# Designing a minibinder against SecB

The target is the protein-export chaperone SecB from Veillonella caviae.

Target sequence: MKKSRFQFSNPVLKQSAFEISEAFINSYSKDSSKKLTIPIDTEVQQGNIENNSCSIEIILSVGKRNQEDVPFFASVTMMADFKWDEDMSSDEIERFLSINAPAHLVSYARPIISFLTSMSPLPTYHMPFLNLNE

Starting binder sequence: QTFDPDSPNYRRYRNRFEVEWLLAADPEDLEELLEELEAEAEEDGYELEVVEFPDGTVHVVVLESEYEELN

Predicted starting complex, target first:
Amino acid sequence: MKKSRFQFSNPVLKQSAFEISEAFINSYSKDSSKKLTIPIDTEVQQGNIENNSCSIEIILSVGKRNQEDVPFFASVTMMADFKWDEDMSSDEIERFLSINAPAHLVSYARPIISFLTSMSPLPTYHMPFLNLNE
Amino acid sequence: QTFDPDSPNYRRYRNRFEVEWLLAADPEDLEELLEELEAEAEEDGYELEVVEFPDGTVHVVVLESEYEELN
Repeated sequence: MKKSRFQFSNPVLKQSAFEISEAFINSYSKDSSKKLTIPIDTEVQQGNIENNSCSIEIILSVGKRNQEDVPFFASVTMMADFKWDEDMSSDEIERFLSINAPAHLVSYARPIISFLTSMSPLPTYHMPFLNLNE
Repeated sequence: QTFDPDSPNYRRYRNRFEVEWLLAADPEDLEELLEELEAEAEEDGYELEVVEFPDGTVHVVVLESEYEELN
């Protein structure tokens, strides 16, 4: 069995928020069709590297407050520590920390966004896959 | 502190996306909305990827995306 050269701590939910737009929801009818532009924003912090380990934090935002045609705002902040074997090259570490680790945290945040929106009058929002850093 | 901006390995970066979410009342409206969206994409010069889910909801992935390092 091949062993992963990267390991991570249990992800921590540091903060979340959810708001619906009551004005939008009050005018919404399932009998009328809508095309909505949903902004999605990720902000990633990469901490210091010590003992072949690094903390990564992502703030994921879906929607926006106080925007006329945006039905909700949802935000999730996830963090984990990532660790790797001592023989990893600097290029491998950089790629993992800039791409794989943030994508890993998004995978935990995605169902939280869906859960938060599931109780709204709109259909549950299921965030699509997004390619970070492309 | 965990995220010290002065540390040698500290990095901060952002990705921004705009994703279309189509809430269609029926299949004819969905087709009309998709045609409208495709025309907008051609005019504005961005690429679409359309994803339809089994419950009939449709996401259009990536109208616009941008990446920025914030260090």

All structures here are computed, and every gain, loss or neutral effect is an estimate rather than a measurement.

## Trial 1: p.Val19Ala

In the starting binder, our first parent, p.Val19Ala has no appreciable effect on predicted binding. Binder Val19 lies in the first strand, which pairs with a strand of SecB. Alanine keeps the backbone hydrogen bonding to target Ile38 but loses the packing against Ile40 and Pro128, a loss this parent seems to tolerate.

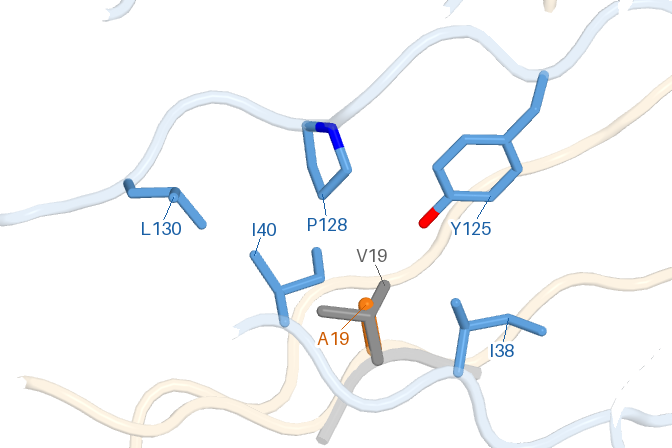
The p.Val19Ala site near target Ile38, Ile40 and Pro128, with the old side chain gray, the new one orange and target residues blue. Dashes in these pictures mark polar contacts in a single prediction; a bond that most other predictions lack is treated as absent in the text.

## Trial 2: p.Ala25Gly

The substitution p.Ala25Gly probably makes no difference to predicted binding. Removing the methyl group from this binder loop ends its contact with target Asp31 and Ser32. The hydrogen bond to target Ser33 comes from the backbone, so glycine still supplies it. The parent stays.

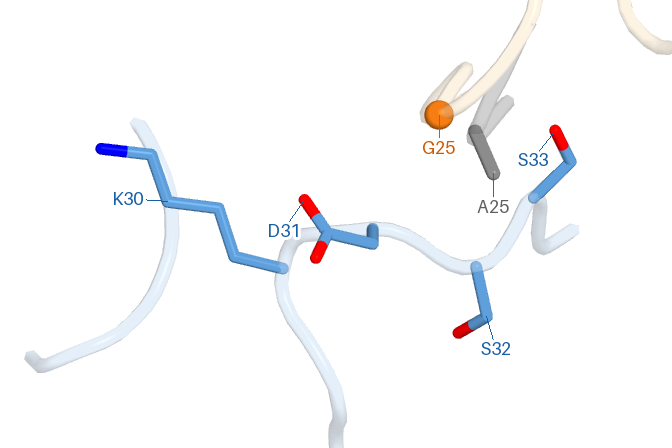
The p.Ala25Gly substitution beside target Asp31, Ser32 and Ser33.

## Trial 3: p.Arg12Lys + p.Arg16Tyr + p.Leu63Asn

Against the parent, the computed outcome for p.Arg12Lys + p.Arg16Tyr + p.Leu63Asn is a wash. In the binder's first strand, Lys12 preserves the salt bridge to target Glu43. Tyr16 gives up the bridge to target Asp41 and rests on Pro39, but binder Arg14 takes over that bridge, perhaps compensating. Loop position 63 hardly reaches the target with either residue. The set is not kept.

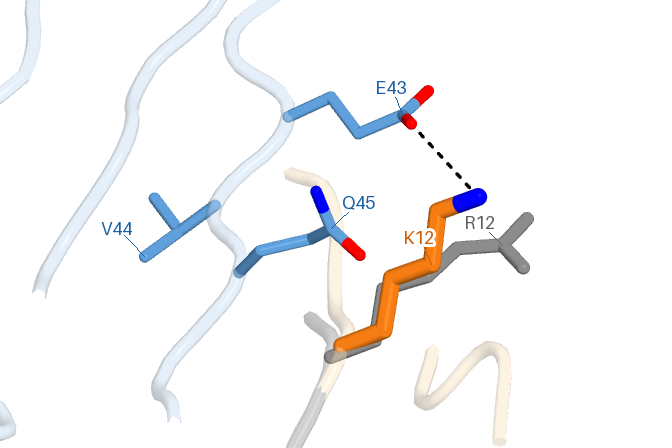
The p.Arg12Lys substitution with target Glu43, Val44 and Gln45.

## Trial 4: p.Phe17Ser

The modelled grip of the p.Phe17Ser variant neither tightens nor loosens. Serine maintains strand pairing with target Ile40 but abandons the ring's hydrophobic contacts with Ile40, Leu130 and Leu132. Those contacts may contribute little, or a new salt bridge from binder Arg14 to target Asp41 may offset their loss. The parent retains Phe17.

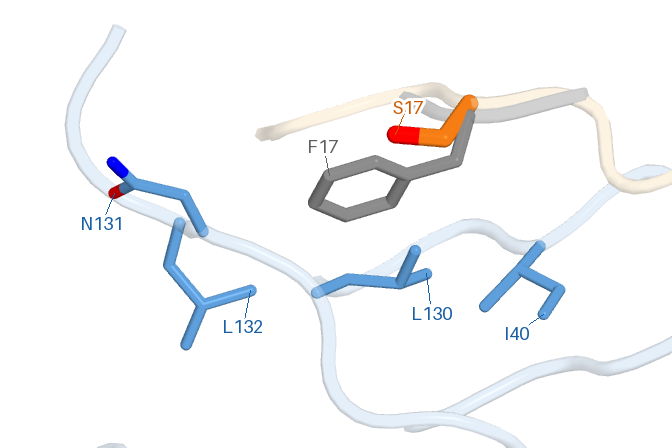
The p.Phe17Ser substitution among target Ile40, Leu130, Asn131 and Leu132.

## Trial 5: p.Ser7Ala + p.Glu18Trp + p.Asp29Glu

Introducing p.Ser7Ala + p.Glu18Trp + p.Asp29Glu leaves predicted binding about where it was. Each new binder residue inherits its predecessor's partner: loop Ala7 touches target Asn48, strand Trp18 lies against target Thr37, and helical Glu29 hydrogen-bonds to target Ser33. Even the large indole finds no additional partner, and the set is dropped.

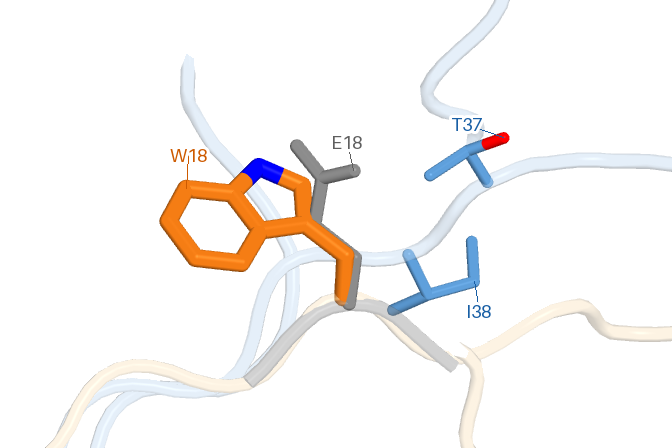
The p.Glu18Trp substitution next to target Thr37 and Ile38.

## Trial 6: p.Phe3Tyr + p.Arg11Glu + p.His59Phe

The combination p.Phe3Tyr + p.Arg11Glu + p.His59Phe probably impairs binding, according to the prediction. In the binder's opening loop, Tyr3 still meets target Gln45, Gln46 and Gly47, but no longer Ser55, Ile56, Glu57 or Met79. Charge reversal at binder position 11 breaks the salt bridge to target Glu94. In the third strand, Phe59 cannot make histidine's hydrogen bond to the backbone of target His126. Any of these could be responsible, and none is kept.

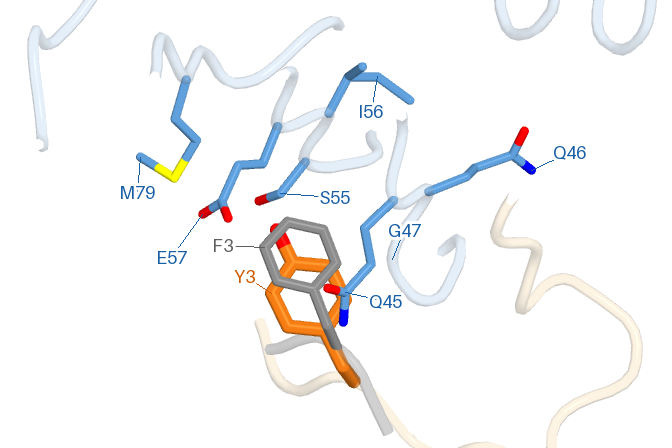
The p.Phe3Tyr substitution with target Gln45 to Gly47, Ser55 to Glu57 and Met79.

## Trial 7: p.Asn9Asp + p.Phe17His + p.Phe53Ala

For p.Asn9Asp + p.Phe17His + p.Phe53Ala, the predicted outcome is a gain over the parent. Binder Asp9 keeps the loop's contacts with target Gln46, Asn48 and Ile49. His17 lets go of the target Ile40 and Leu132 side chains, stays on Leu130, and adds a hydrogen bond to the backbone of Asn131.

In the binder's second strand, Ala53 touches target His126, where phenylalanine had no lasting contact, and nearby Val51 now reaches target Pro128. The smaller residue may let this strand settle closer, but the trial cannot apportion credit. All three substitutions pass into the new parent.

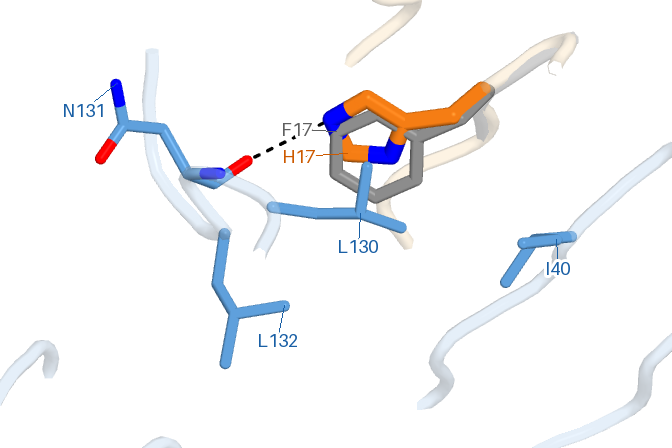
The p.Phe17His substitution among target Ile40, Leu130, Asn131 and Leu132.

## Trial 8: p.Leu22Tyr

The predicted grip of the p.Leu22Tyr variant loosens. Both side chains lie against target Lys35, but with tyrosine present, binder Glu20 leaves target Thr37 for a salt bridge with Lys35, and binder Asp29 loses its packing on target Ser33. The bulkier ring may disturb this end of the strand, though the contacts give no clear cause. Leu22 stays.

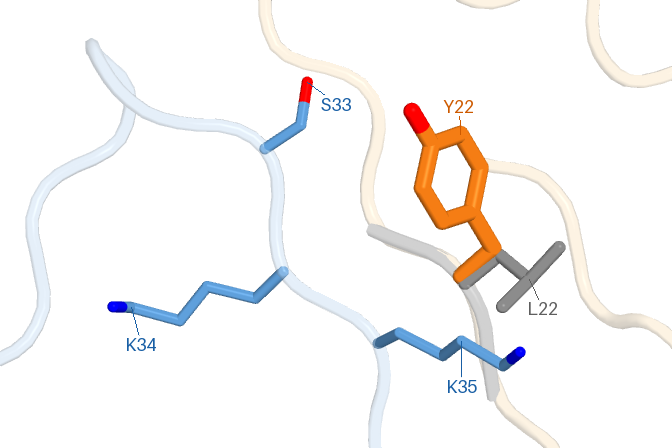
The p.Leu22Tyr substitution beside target Ser33, Lys34 and Lys35.

## Trial 9: p.Val19Ala

When introduced into the current parent, p.Val19Ala impairs predicted binding. As in trial 1, packing against target Ile40 and Pro128 disappears, and this time binder Val51 also loses Pro128. With His17 no longer covering the target Ile40 side chain, valine may have become more important. It is retained, and the lesson is that tolerance depends on the surrounding sequence.

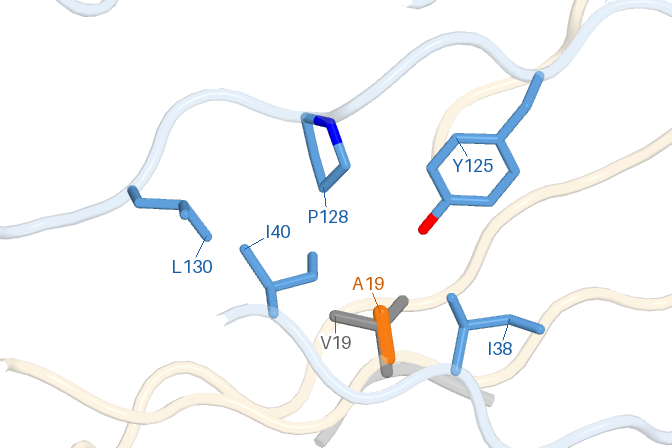
The p.Val19Ala substitution near target Ile38, Ile40 and Pro128.

## Trial 10: p.Trp21Met

In the model, p.Trp21Met probably weakens binding. From the binder's first strand, Trp21 spans a hydrophobic patch of target Leu36, Ile38, Pro71, Leu122, Pro123 and Tyr125. Methionine preserves backbone pairing with Leu36 but packs only against Tyr125. A slender nonpolar chain apparently cannot replace the broad indole, so Trp21 stays.

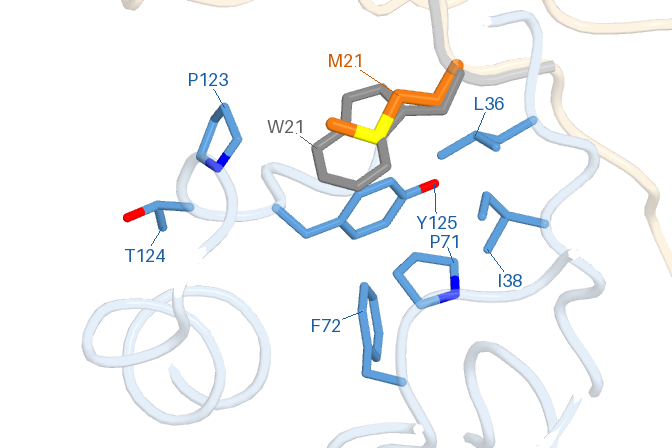
The p.Trp21Met substitution with target Leu36, Ile38, Pro71, Pro123 and Tyr125.

## Trial 11: p.Leu23Tyr

Relative to the parent, the computed outcome for p.Leu23Tyr is a loss. Binder Tyr23 keeps leucine's packing on target Leu36 and Pro123 and adds Lys34 and Leu122. However, binder Ala25 and Asp29 lose their hydrogen bonds to target Ser33, suggesting that the ring displaces the following loop. Extra local contact can carry a cost elsewhere, and Leu23 is retained.

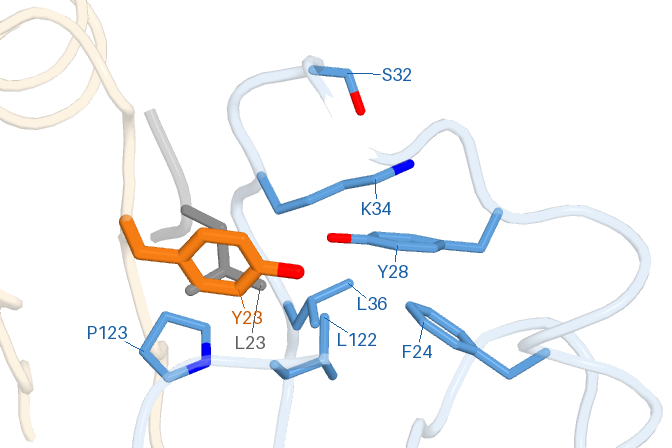
The p.Leu23Tyr substitution among target Lys34, Leu36, Leu122 and Pro123.

## Trial 12: p.Glu20Ile

The modelled grip of the p.Glu20Ile variant tightens. Binder Glu20 touches target Lys35 and hydrogen-bonds to Thr37, whereas isoleucine keeps only the Lys35 contact. The contacts alone do not explain the gain. One possibility is that β-branched isoleucine steadies the strand while suiting the aliphatic stem of lysine. This variant becomes the parent.

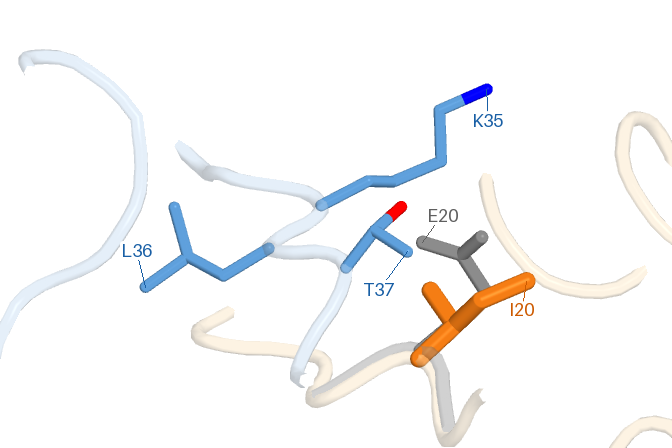
The p.Glu20Ile substitution opposite target Lys35, Leu36 and Thr37.

## Trial 13: p.Trp21Val

Placed in this parent, p.Trp21Val impairs predicted binding. Binder Val21 still pairs with the target backbone and touches Tyr125, but its side chain misses Leu36, Leu122 and Pro123. Binder Leu23 also slips off target Pro123. As with methionine, the likely problem is too little surface to cover the patch, and tryptophan stays.

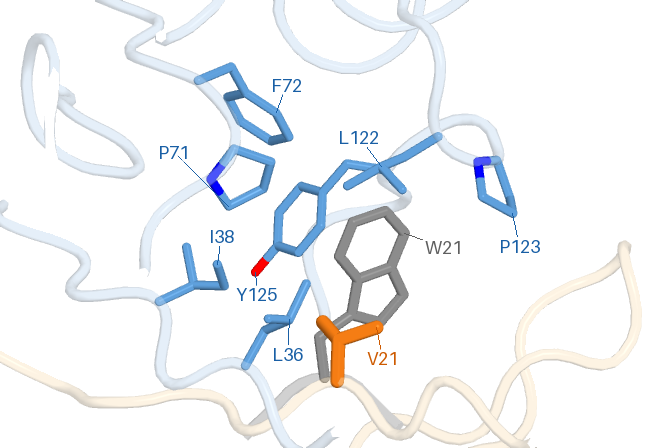
The p.Trp21Val substitution with target Leu36, Leu122, Pro123 and Tyr125.

## Trial 14: p.Glu32Ala

The substitution p.Glu32Ala probably leaves predicted binding unchanged. Position 32 sits in the binder's first helix, where neither glutamate nor alanine makes lasting contact with SecB. Removing a charge away from the interface appears to matter little, and the parent stands.

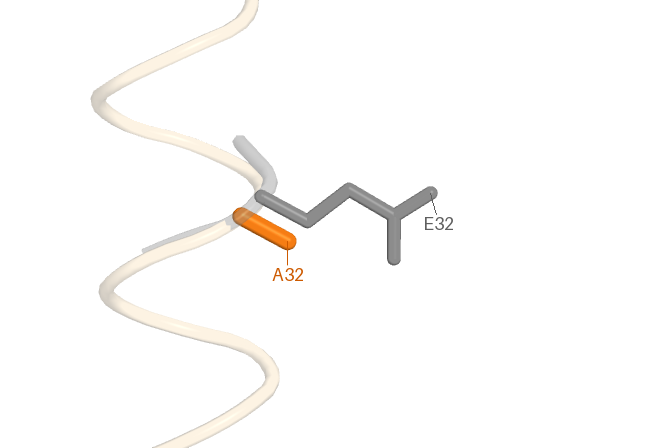
The p.Glu32Ala substitution, with no target residue close enough to be drawn.

## Trial 15: p.Gln1Tyr + p.Leu22Lys + p.Ala53Leu

The predicted outcome for p.Gln1Tyr + p.Leu22Lys + p.Ala53Leu is a large loss against the parent. At the binder's N-terminus, Tyr1 reaches target Asp81, where glutamine only brushed Asn48. Binder Lys22 leaves target Lys35, plausibly through charge repulsion, and binder Glu36 loses its salt bridge to that lysine.

Binder Leu53 scarcely meets target His126, while its neighbours Val51 and Pro54 lose target Pro128 and His126, respectively. Crowding could explain this, but no substitution is isolated, and all are discarded.

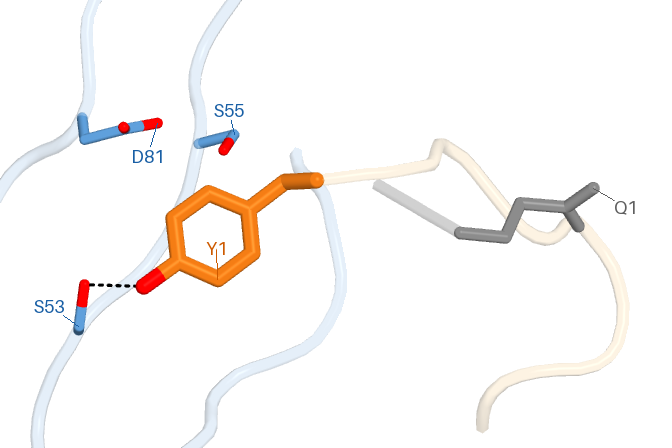
The p.Gln1Tyr substitution near target Ser53, Ser55 and Asp81, with the old binder laid onto the new pose.

## Trial 16: p.Asn15Thr

The computed grip of the p.Asn15Thr variant is neither tighter nor looser. In this parent, binder Asn15 engages the target through backbone pairing with Thr42, which threonine reproduces. That probably explains the tolerance, and Asn15 stays.

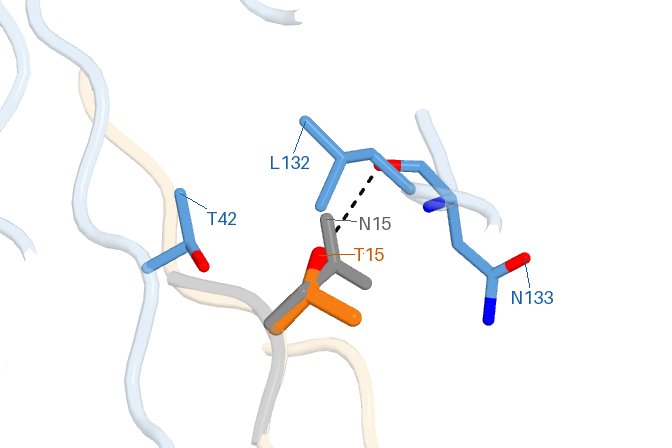
The p.Asn15Thr substitution near target Thr42, Leu132 and Asn133.

## Trial 17: p.His17Gln

When introduced into the parent, p.His17Gln impairs predicted binding. Binder Gln17 maintains strand pairing with target Ile40 but loses both the Leu130 packing and the hydrogen bond to the Asn131 backbone. Since serine could replace phenylalanine earlier, the useful feature may be histidine's combination of a ring and a well-placed polar group. His17 stays.

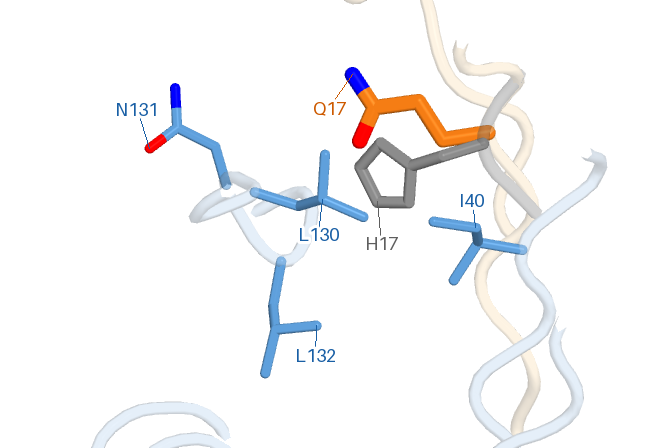
The p.His17Gln substitution among target Ile40, Leu130, Asn131 and Leu132.

## The final design

The best design comes from trial 12 and carries p.Asn9Asp + p.Phe17His + p.Glu20Ile + p.Phe53Ala. It is predicted to bind far better than the starting binder, with a confidently modelled interface.

Final binder sequence: QTFDPDSPDYRRYRNRHEVIWLLAADPEDLEELLEELEAEAEEDGYELEVVEAPDGTVHVVVLESEYEELN

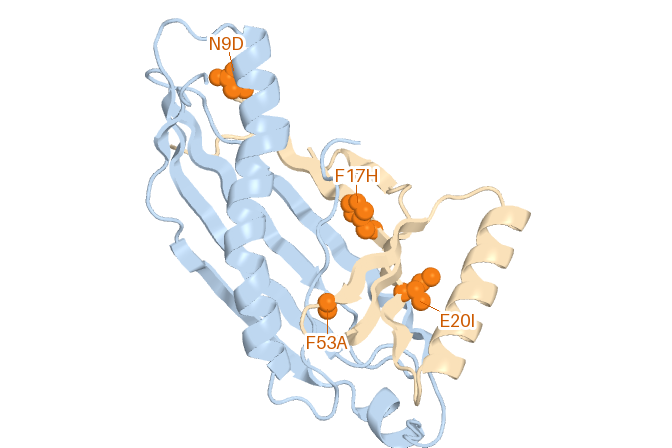
The whole final complex, with the target pale blue, the binder pale orange and side chains that differ from the start shown as orange spheres.

## What SecB wants from a binder

The predictions favor a long binder strand, residues 11 to 23, paired backbone to backbone with target Lys34 through Gln46. Along it, they favor broad Trp21 over target Leu36, Leu122, Pro123 and Tyr125, and His17 beside target Leu130 and Asn131. With His17 present, Val19 is preferred over alanine against target Ile40 and Pro128. Aliphatic Ile20 and Leu22 suit target Lys35, and Leu23 suits target Leu36 and Pro123.

Preferences supported only by combined substitutions are less certain: Phe3 reaching target Met79, Arg11 bridging to target Glu94, His59 hydrogen-bonding to target His126, and a small residue at binder position 53.

The predictions argue against shrinking binder Trp21, replacing His17 with glutamine, or putting tyrosine at 22 or 23. More tentatively, they discourage placing like charges opposite target Lys35 or Glu94.